The target was the trigger factor C-terminal domain-containing protein from Candidatus Roizmanbacteria.

Target sequence: MADHNQDKNIFKNQPQNIRDQVALLSFIENLIKEKNDPIKPEALPQVKVAMLNELNEMINTRMVRLLDAPDQRELDILLKNKVSDEELDKFFENKIPNLTVELASVLIDFRVAYLLPLPSDKKSETPPPPPAPVIS

Starting minibinder sequence: SSRRIMRFLREIIRALAELIEELRKILRSGKPSEEERRRIRILLRSAISLYFEFVRLLEEMEEEEEEERQ

Computed backbone of the complex, before any changes:
């Protein structure tokens, strides 16, 4: 309580609170254990990284789709200026009410897609990605 | 740090509880078609499993932090 300026910003300038990569990795490790597919131990780190990248892309896609048109234009400017990932996360946190609920929804979708792939999805080099409209 | 991770877990656990309750309300409403109900039940099962997984992880981290203070 020594700094009165901090009272105005309850988010504490730490946008990684909305997307903690260690927690996401733990989520992925538990999915791999639950599915129990045979994965060679030497391949496991690469599988985890690939899944983490896919999960982060799903999260990014969801967050962009939640923005209205003016906010998407502002995002385009931020991307052209090559702002840091931390600044991008802060932008999304400020623009999306209930961002943590949306993140939880993505985790549920990712889990379902990984554990219960449909036959049309089982070209399965990737979990059922939508045609991923990556922003920029 | 473990404190940041535990804060994230508390927030995501609360969000999962909200989603679980909303999914239950939709099922009780009788509005979804039979196919939609099956999809919602899959999501509900998954959300409940994930909720308890994160609760367990949070509890383990809280126990480890308390032991380290001892």
């Amino acid at each position: 309580m020594a700094d009165h300026n901090q009272d105005k910003n309850i988010f504490k300038n730490q946008p990684q609170n909305i997307r903690d990569q260690v927690a996401l990795l733990s989520f992925i490790e538990n999915l791999i254990k639950e599915k129990n597919d045979p994965i060679k131990p030497e391949a496991l780190p690469q599988v985890k990284v690939a899944m983490l990248n896919e999960l982060n892309e799903m999260i990014n896609t969801r967050m962009v789709r939640l923005l209205d048109a003016p906010d998407q234009r502002e995002l385009d400017i931020l991307l052209k200026n090559k702002v840091s990932d931390e600044e991008l996360d802060k932008f999304f946190e400020n623009k999306i009410p209930n961002l943590t609920v949306e993140l939880a929804s993505v985790l549920i979708d990712f889990r379902v897609a990984y554990l219960l792939p449909l036959p049309s999805d089982k070209k399965s080099e990737t979990p059922p990605p939508p045609p991923a409209p990556v922003i920029s | 740090s473990s404190r940041r991770i535990m804060r994230f877990l508390r927030e995501i656990i609360r969000a999962l509880a909200e989603l679980i309750e909303e999914l239950r309300k939709i099922l009780r409403s009788g509005k979804p078609s039979e196919e939609e109900r099956r999809r919602i039940r899959i999501l509900l099962r998954s959300a409940i499993s994930l909720y308890f997984e994160f609760v367990r992880l949070l509890e383990e981290m809280e126990e480890e932090e308390e032991e380290e203070r001892q």

All structures and binding effects described here were predicted by computation, and none was measured in a laboratory.

## Round 1: A15K and L19F

Together, A15K and L19F came out behind the starting design in the prediction. Both positions lay on the binder's first helix, where A15 had rested against target T100 and V101, and L19 against target S105 and I108. The variant could not be placed reliably on the target. A long, charged lysine or a bulky phenylalanine may have crowded these helical contacts, but their effects could not be separated. The starting design remained the baseline.

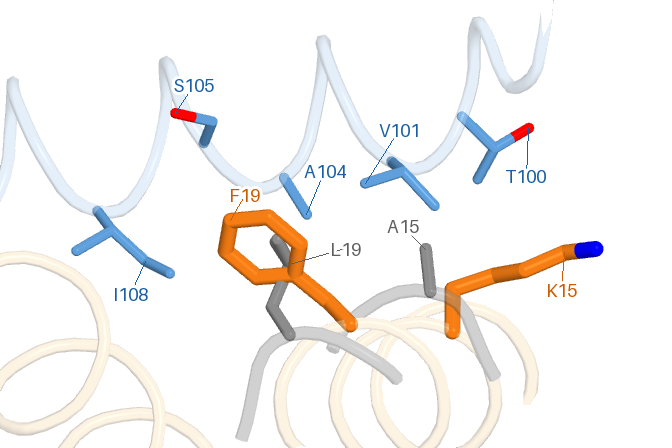
L19F and A15K near target T100, V101, A104, S105 and I108, with old side chains in gray, new ones in orange and target residues in blue. Here and below, any dashes link polar atoms that lie close in one sampled model; only those that persist from model to model count as bonds in the text.

## Round 2: R4Q and L16S

R4Q with L16S gave a predicted loss and was dropped. On the first helix, binder R4 had formed a salt bridge with target D20, while binder L16 had made hydrophobic contact with target A104 and I108. Glutamine lacks the charge for such a bridge, and serine is too small and polar to fill a leucine's place. Either could explain why no dependable binding geometry emerged.

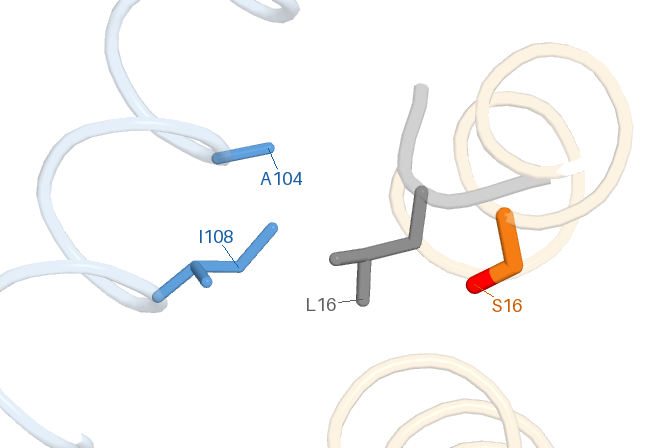
L16S, laid onto the earlier design's pose, beside target A104 and I108.

## Round 3: A47V and F54M

The combination of A47V and F54M was expected to hurt, and the baseline was retained. In the binder's second helix, A47 had sat against target I108 and F54 had only grazed target F27. The variant's position on the target was uncertain. Branched valine may have needed more room than alanine, or flexible methionine may have been a poor substitute for a rigid ring.

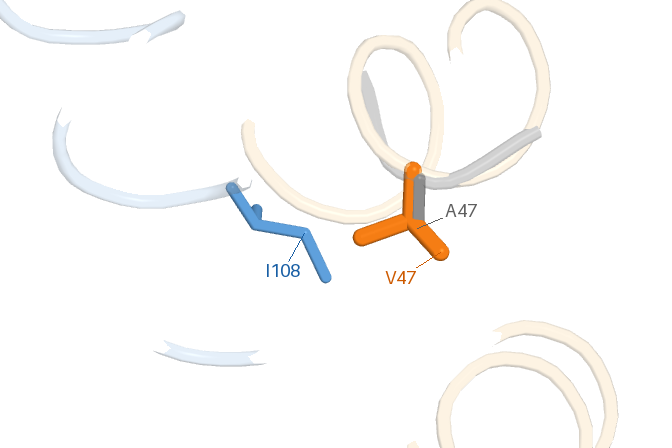
A47V, laid onto the earlier design's pose, beside target I108.

## Round 4: E11A

E11A came out far ahead in the prediction and became the new baseline. This first-helix position made only marginal contact with target T100, whether as glutamate or alanine. The new contacts appeared elsewhere: binder I5 reached target D20, and binder F8 reached target R19. Removing a long, charged side chain from the edge of the interface may have let the helix settle more favorably, and alanine's preference for helices could have contributed.

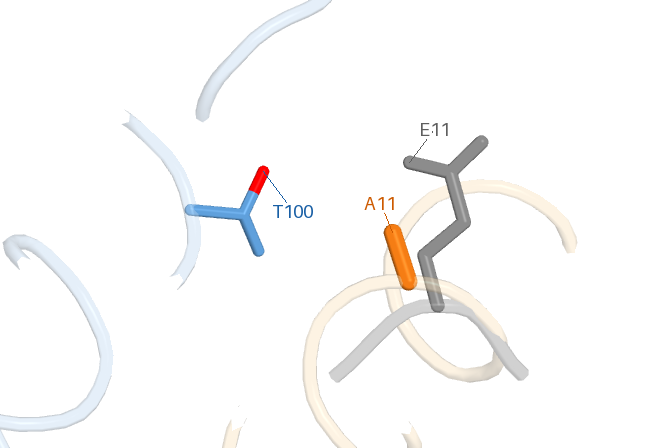
E11A beside target T100.

## Round 5: E22K

E22K left the prediction essentially unchanged and was not adopted. Neither glutamate nor lysine at this first-helix position held a lasting contact with the target. That probably explained why even a reversal of charge was tolerated.

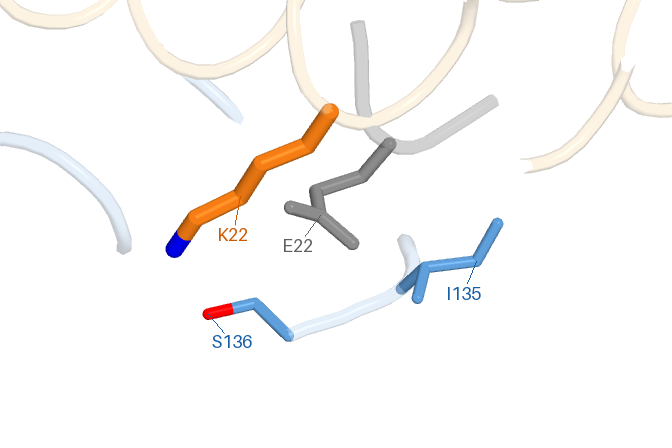
E22K with target I135 and S136.

## Round 6: F8H and E53Y

Pairing F8H with E53Y produced a large predicted loss, so neither was kept. Binder F8, on the first helix, had nestled among target I18, R19, D20 and A23. Binder E53, on the second, had lain against target N30 and formed a hydrogen bond with it. Histidine offers a smaller, more polar ring, while tyrosine replaces a carboxylate with a bulky aromatic group. With both sites altered, the model found no convincing arrangement of the complex.

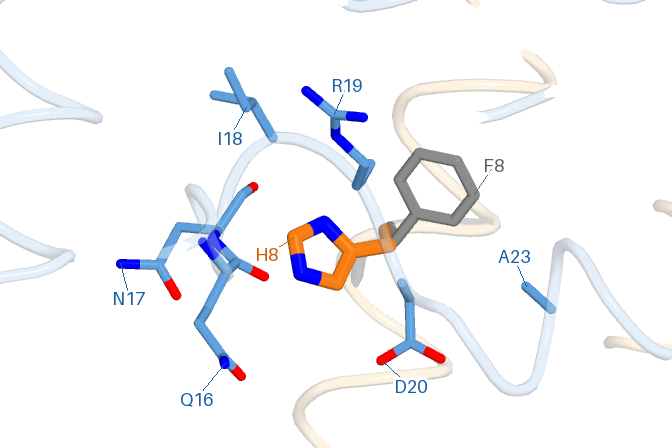
F8H, laid onto the earlier design's pose, with target Q16, N17, I18, R19, D20 and A23.

## Round 7: R4T and S49A

R4T and S49A together fell far behind in the prediction and were discarded. In this baseline, binder R4 had merely brushed target Q16, N17 and D20, and threonine retained only the slight contact with D20. On the second helix, binder position 49 lightly touched target R111 as either serine or alanine. These small differences did not account for so large a loss. Removing a positive charge near target D20 may have mattered, but neither change was tested alone.

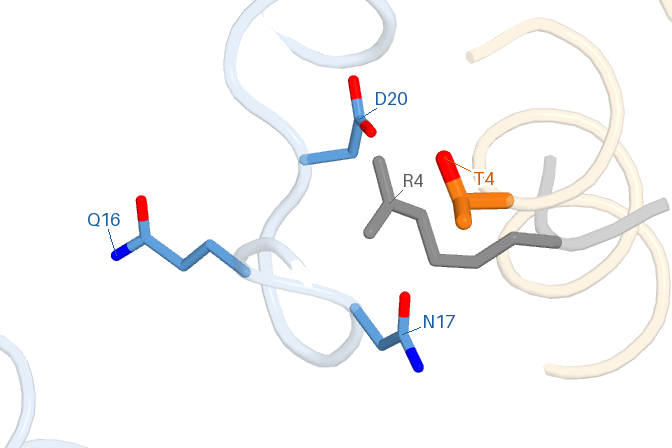
R4T near target Q16, N17 and D20.

## Round 8: R41K

R41K brought neither a predicted gain nor a loss, and the baseline kept its arginine. This second-helix position had no persistent contact with the target before or after. The exchange also preserved the positive charge, so it probably altered little that the target could sense.

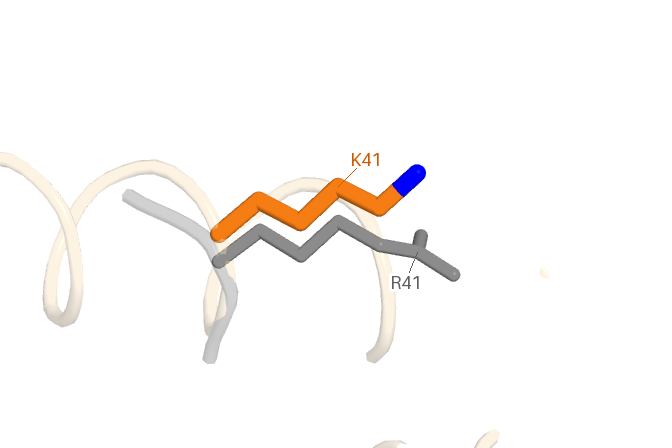
R41K, with no target residue close enough to be drawn.

## Round 9: A11T and L43S

A11T combined with L43S was expected to hurt considerably and was set aside. Threonine at binder position 11 made fuller contact with target T100 than alanine had, but serine at position 43, on the second helix, gave up most of leucine's contact with target I108. Elsewhere, binder F8 lost target R19, and binder L19 exchanged target V101 and A104 for I108. The larger residue at 11 may have shifted the first helix, or the smaller one at 43 may have left a hydrophobic surface poorly covered.

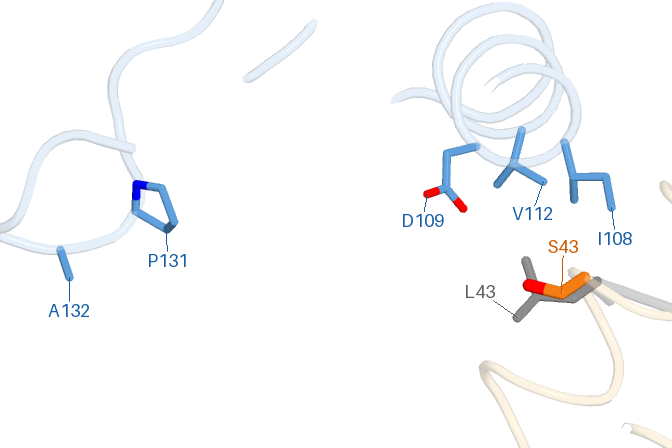
L43S with target I108, D109, V112, P131 and A132.

## Round 10: E53T

On its own, E53T caused a large predicted loss and was not carried forward. The binder's threonine still lay against target N30, but the hydrogen bond made by glutamate was gone. Glutamate's carboxylate can accept a bond from an asparagine amide, whereas threonine's hydroxyl was probably too close to the backbone to do so here. Threonine is also less suited to a helix, which may have added to the cost.

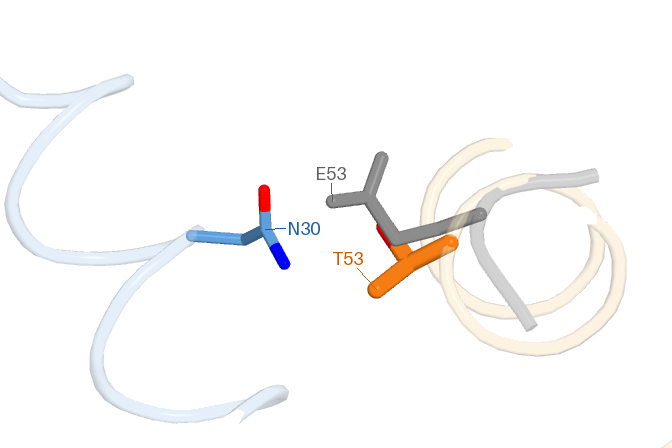
E53T beside target N30.

## Round 11: A47N

The single change A47N came out far behind in the prediction, leaving the baseline in place. The binder's alanine had presented a methyl group to target I108, and with asparagine no trustworthy complex was obtained. A larger, polar amide was probably ill suited to close contact with isoleucine. Together with the valine variant of round 3, this suggested that the site had little spare room.

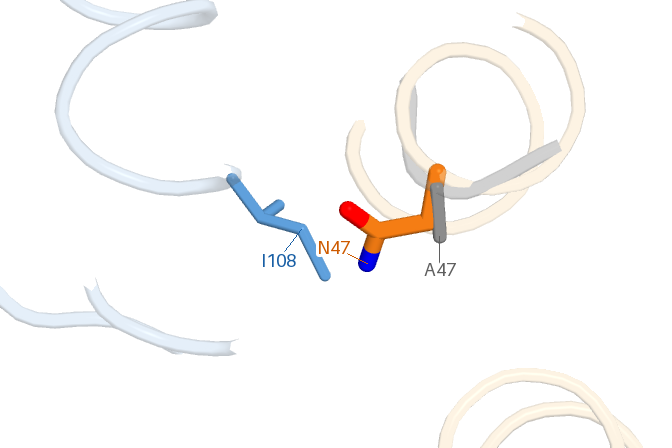
A47N, laid onto the earlier design's pose, beside target I108.

## Round 12: F8N and A15L

A large predicted loss followed F8N with A15L, and both were dropped. Asparagine removed the binder's aromatic ring from the site formed by target I18, R19, D20 and A23. Leucine added bulk where the binder's alanine had met target T100 and V101. The binding geometry became uncertain, which could have reflected an underfilled site at one position, crowding at the other, or both.

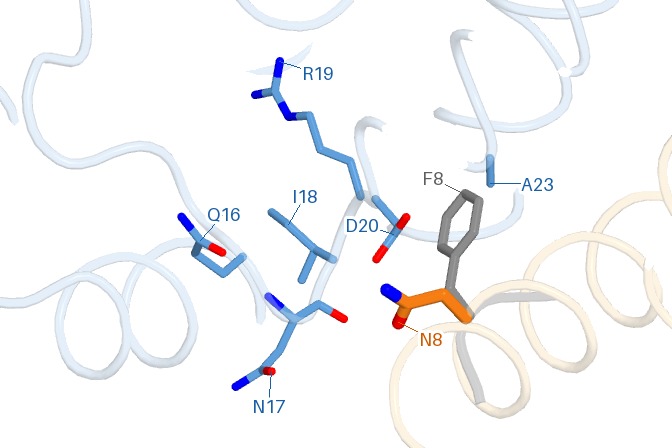
F8N, laid onto the earlier design's pose, with target Q16, N17, I18, R19, D20 and A23.

## Round 13: F8L and E53D

F8L and E53D, made together, were expected to hurt substantially and were not retained. Both looked conservative, since leucine stays hydrophobic and aspartate stays acidic, yet the binder could no longer be positioned with any certainty. Leucine may have covered less of the target surface from I18 to A23. Aspartate, one carbon shorter than glutamate, may have been unable to form the hydrogen bond with target N30.

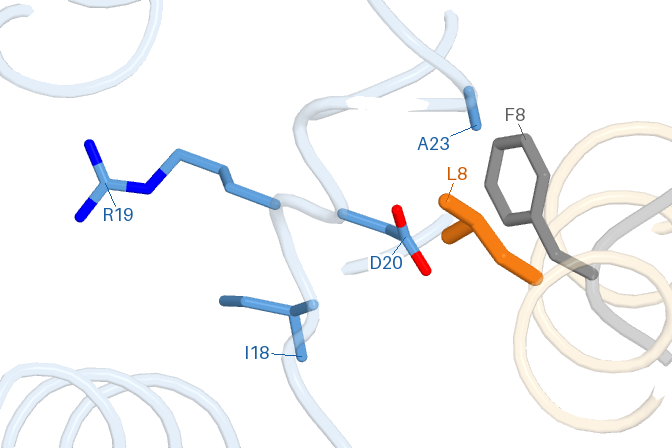
F8L with target I18, R19, D20 and A23.

## Round 14: F8M

F8M alone put the design far behind in the prediction, so phenylalanine stayed. The binder's contacts with target I18, R19, D20 and A23 gave way to an unresolved binding geometry. Because methionine is also sizeable and nonpolar, hydrophobicity alone appeared insufficient. The site probably favored phenylalanine's broad, flat, nonpolar ring, consistent with the losses in the paired variants carrying histidine, asparagine or leucine.

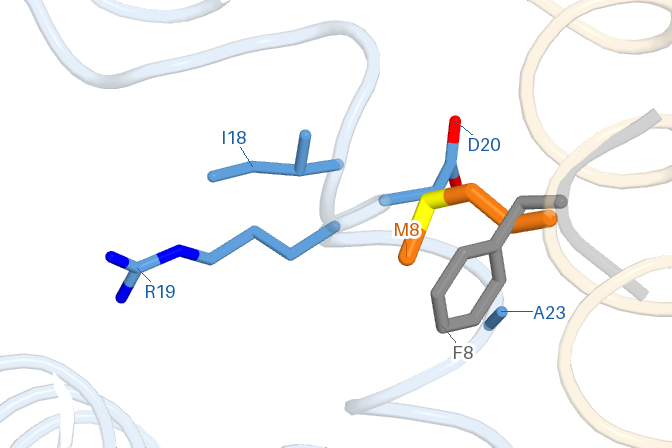
F8M, laid onto the earlier design's pose, with target I18, R19, D20 and A23.

## Round 15: R39W and L50P

With R39W and L50P, the predicted loss was large and the baseline stood. On the binder's second helix, R39 had only skimmed target V112, whereas L50 had rested against target F27 and L107. No credible placement was found for the variant. Proline removes most of that hydrophobic reach and disrupts a helix's backbone hydrogen bonding, making it a plausible cause, although a cost from the bulky tryptophan could not be excluded.

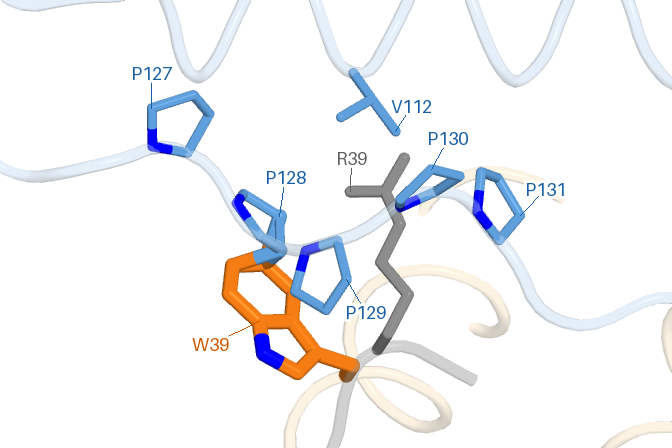
R39W with target V112 and the prolines from P127 to P131.

## Round 16: L43K and L57F

L43K together with L57F yielded a predicted gain, and both entered the baseline. The binder's new lysine preserved leucine's contact with target I108 and added a salt bridge to target D109. Lysine suits such a boundary because its hydrocarbon stem can cover a nonpolar neighbor while its charged tip meets an acid.

Farther along the second helix, binder L57 had only grazed target S26, whereas the larger phenylalanine lay against both A23 and S26. Binder S46 also gained a packing contact with target R111. Both changes added contacts, so neither could be given sole credit.

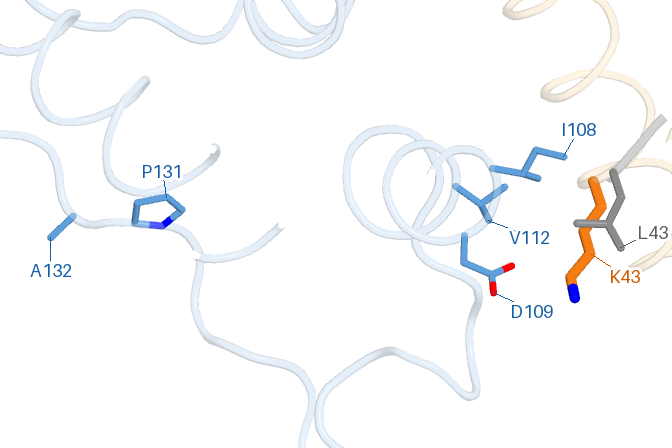
L43K with target I108, D109, V112, P131 and A132.

## Round 17: A11G

A11G came out about level in the prediction, and alanine was kept. Glycine remained in slight contact with target T100, while binder F8 lost its contact with target L103. The alanine methyl group therefore seemed dispensable, supporting the inference that the gain in round 4 came mainly from removing glutamate.

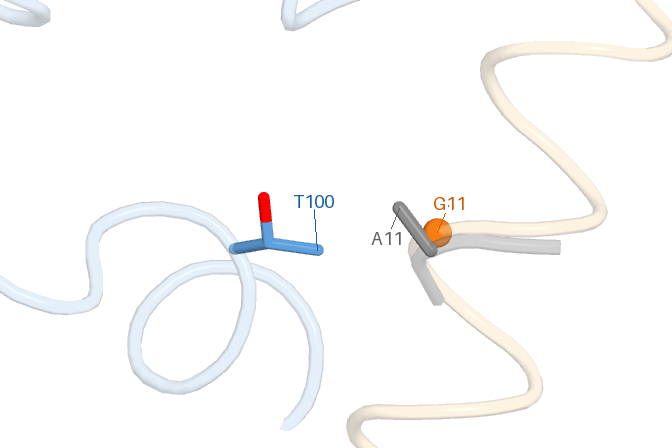
A11G beside target T100.

## The final design and the target's preferences

The best design was the round 16 baseline, carrying E11A, L43K and L57F. It came out far ahead of the start in the prediction, and its interface was modelled with confidence.

Final sequence: SSRRIMRFLRAIIRALAELIEELRKILRSGKPSEEERRRIRIKLRSAISLYFEFVRFLEEMEEEEEEERQ

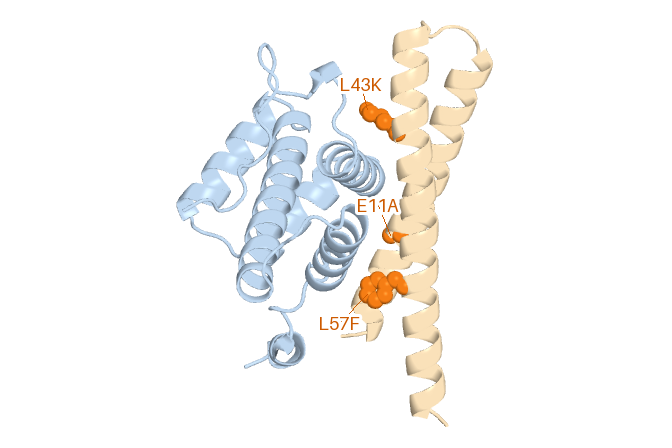
The whole final complex, with the target in pale blue, the binder in pale orange and side chains that differ from the start as orange spheres.

The predictions favored a largely hydrophobic face spread over both binder helices. On the first, binder position 8 called for phenylalanine against target I18, R19, D20, A23 and L103. Binder I12, L16 and L19 continued this face along the target helix from V101 to I108. Position 11 did best with a very small residue, and alanine suited position 15, although larger residues there were tried only in pairs.

On the second helix, the predictions favored a small, nonpolar residue at binder position 47 against target I108, with L50 and F54 covering target F27 and L107. Polar contacts bordered this patch: binder E53 formed a hydrogen bond with target N30, and binder S46 with target R111. A lysine at 43 reaching target D109 was favored jointly with a phenylalanine at 57 over target A23 and S26.

The predictions argued most directly against replacing the ring at binder position 8, restoring glutamate at 11, placing a larger polar residue at 47 or shortening the side chain at 53. Paired changes also suggested avoiding proline at 50 and keeping arginine at 4. The lysine substitutions at binder positions 22 and 41, outside the interface, made no appreciable predicted difference.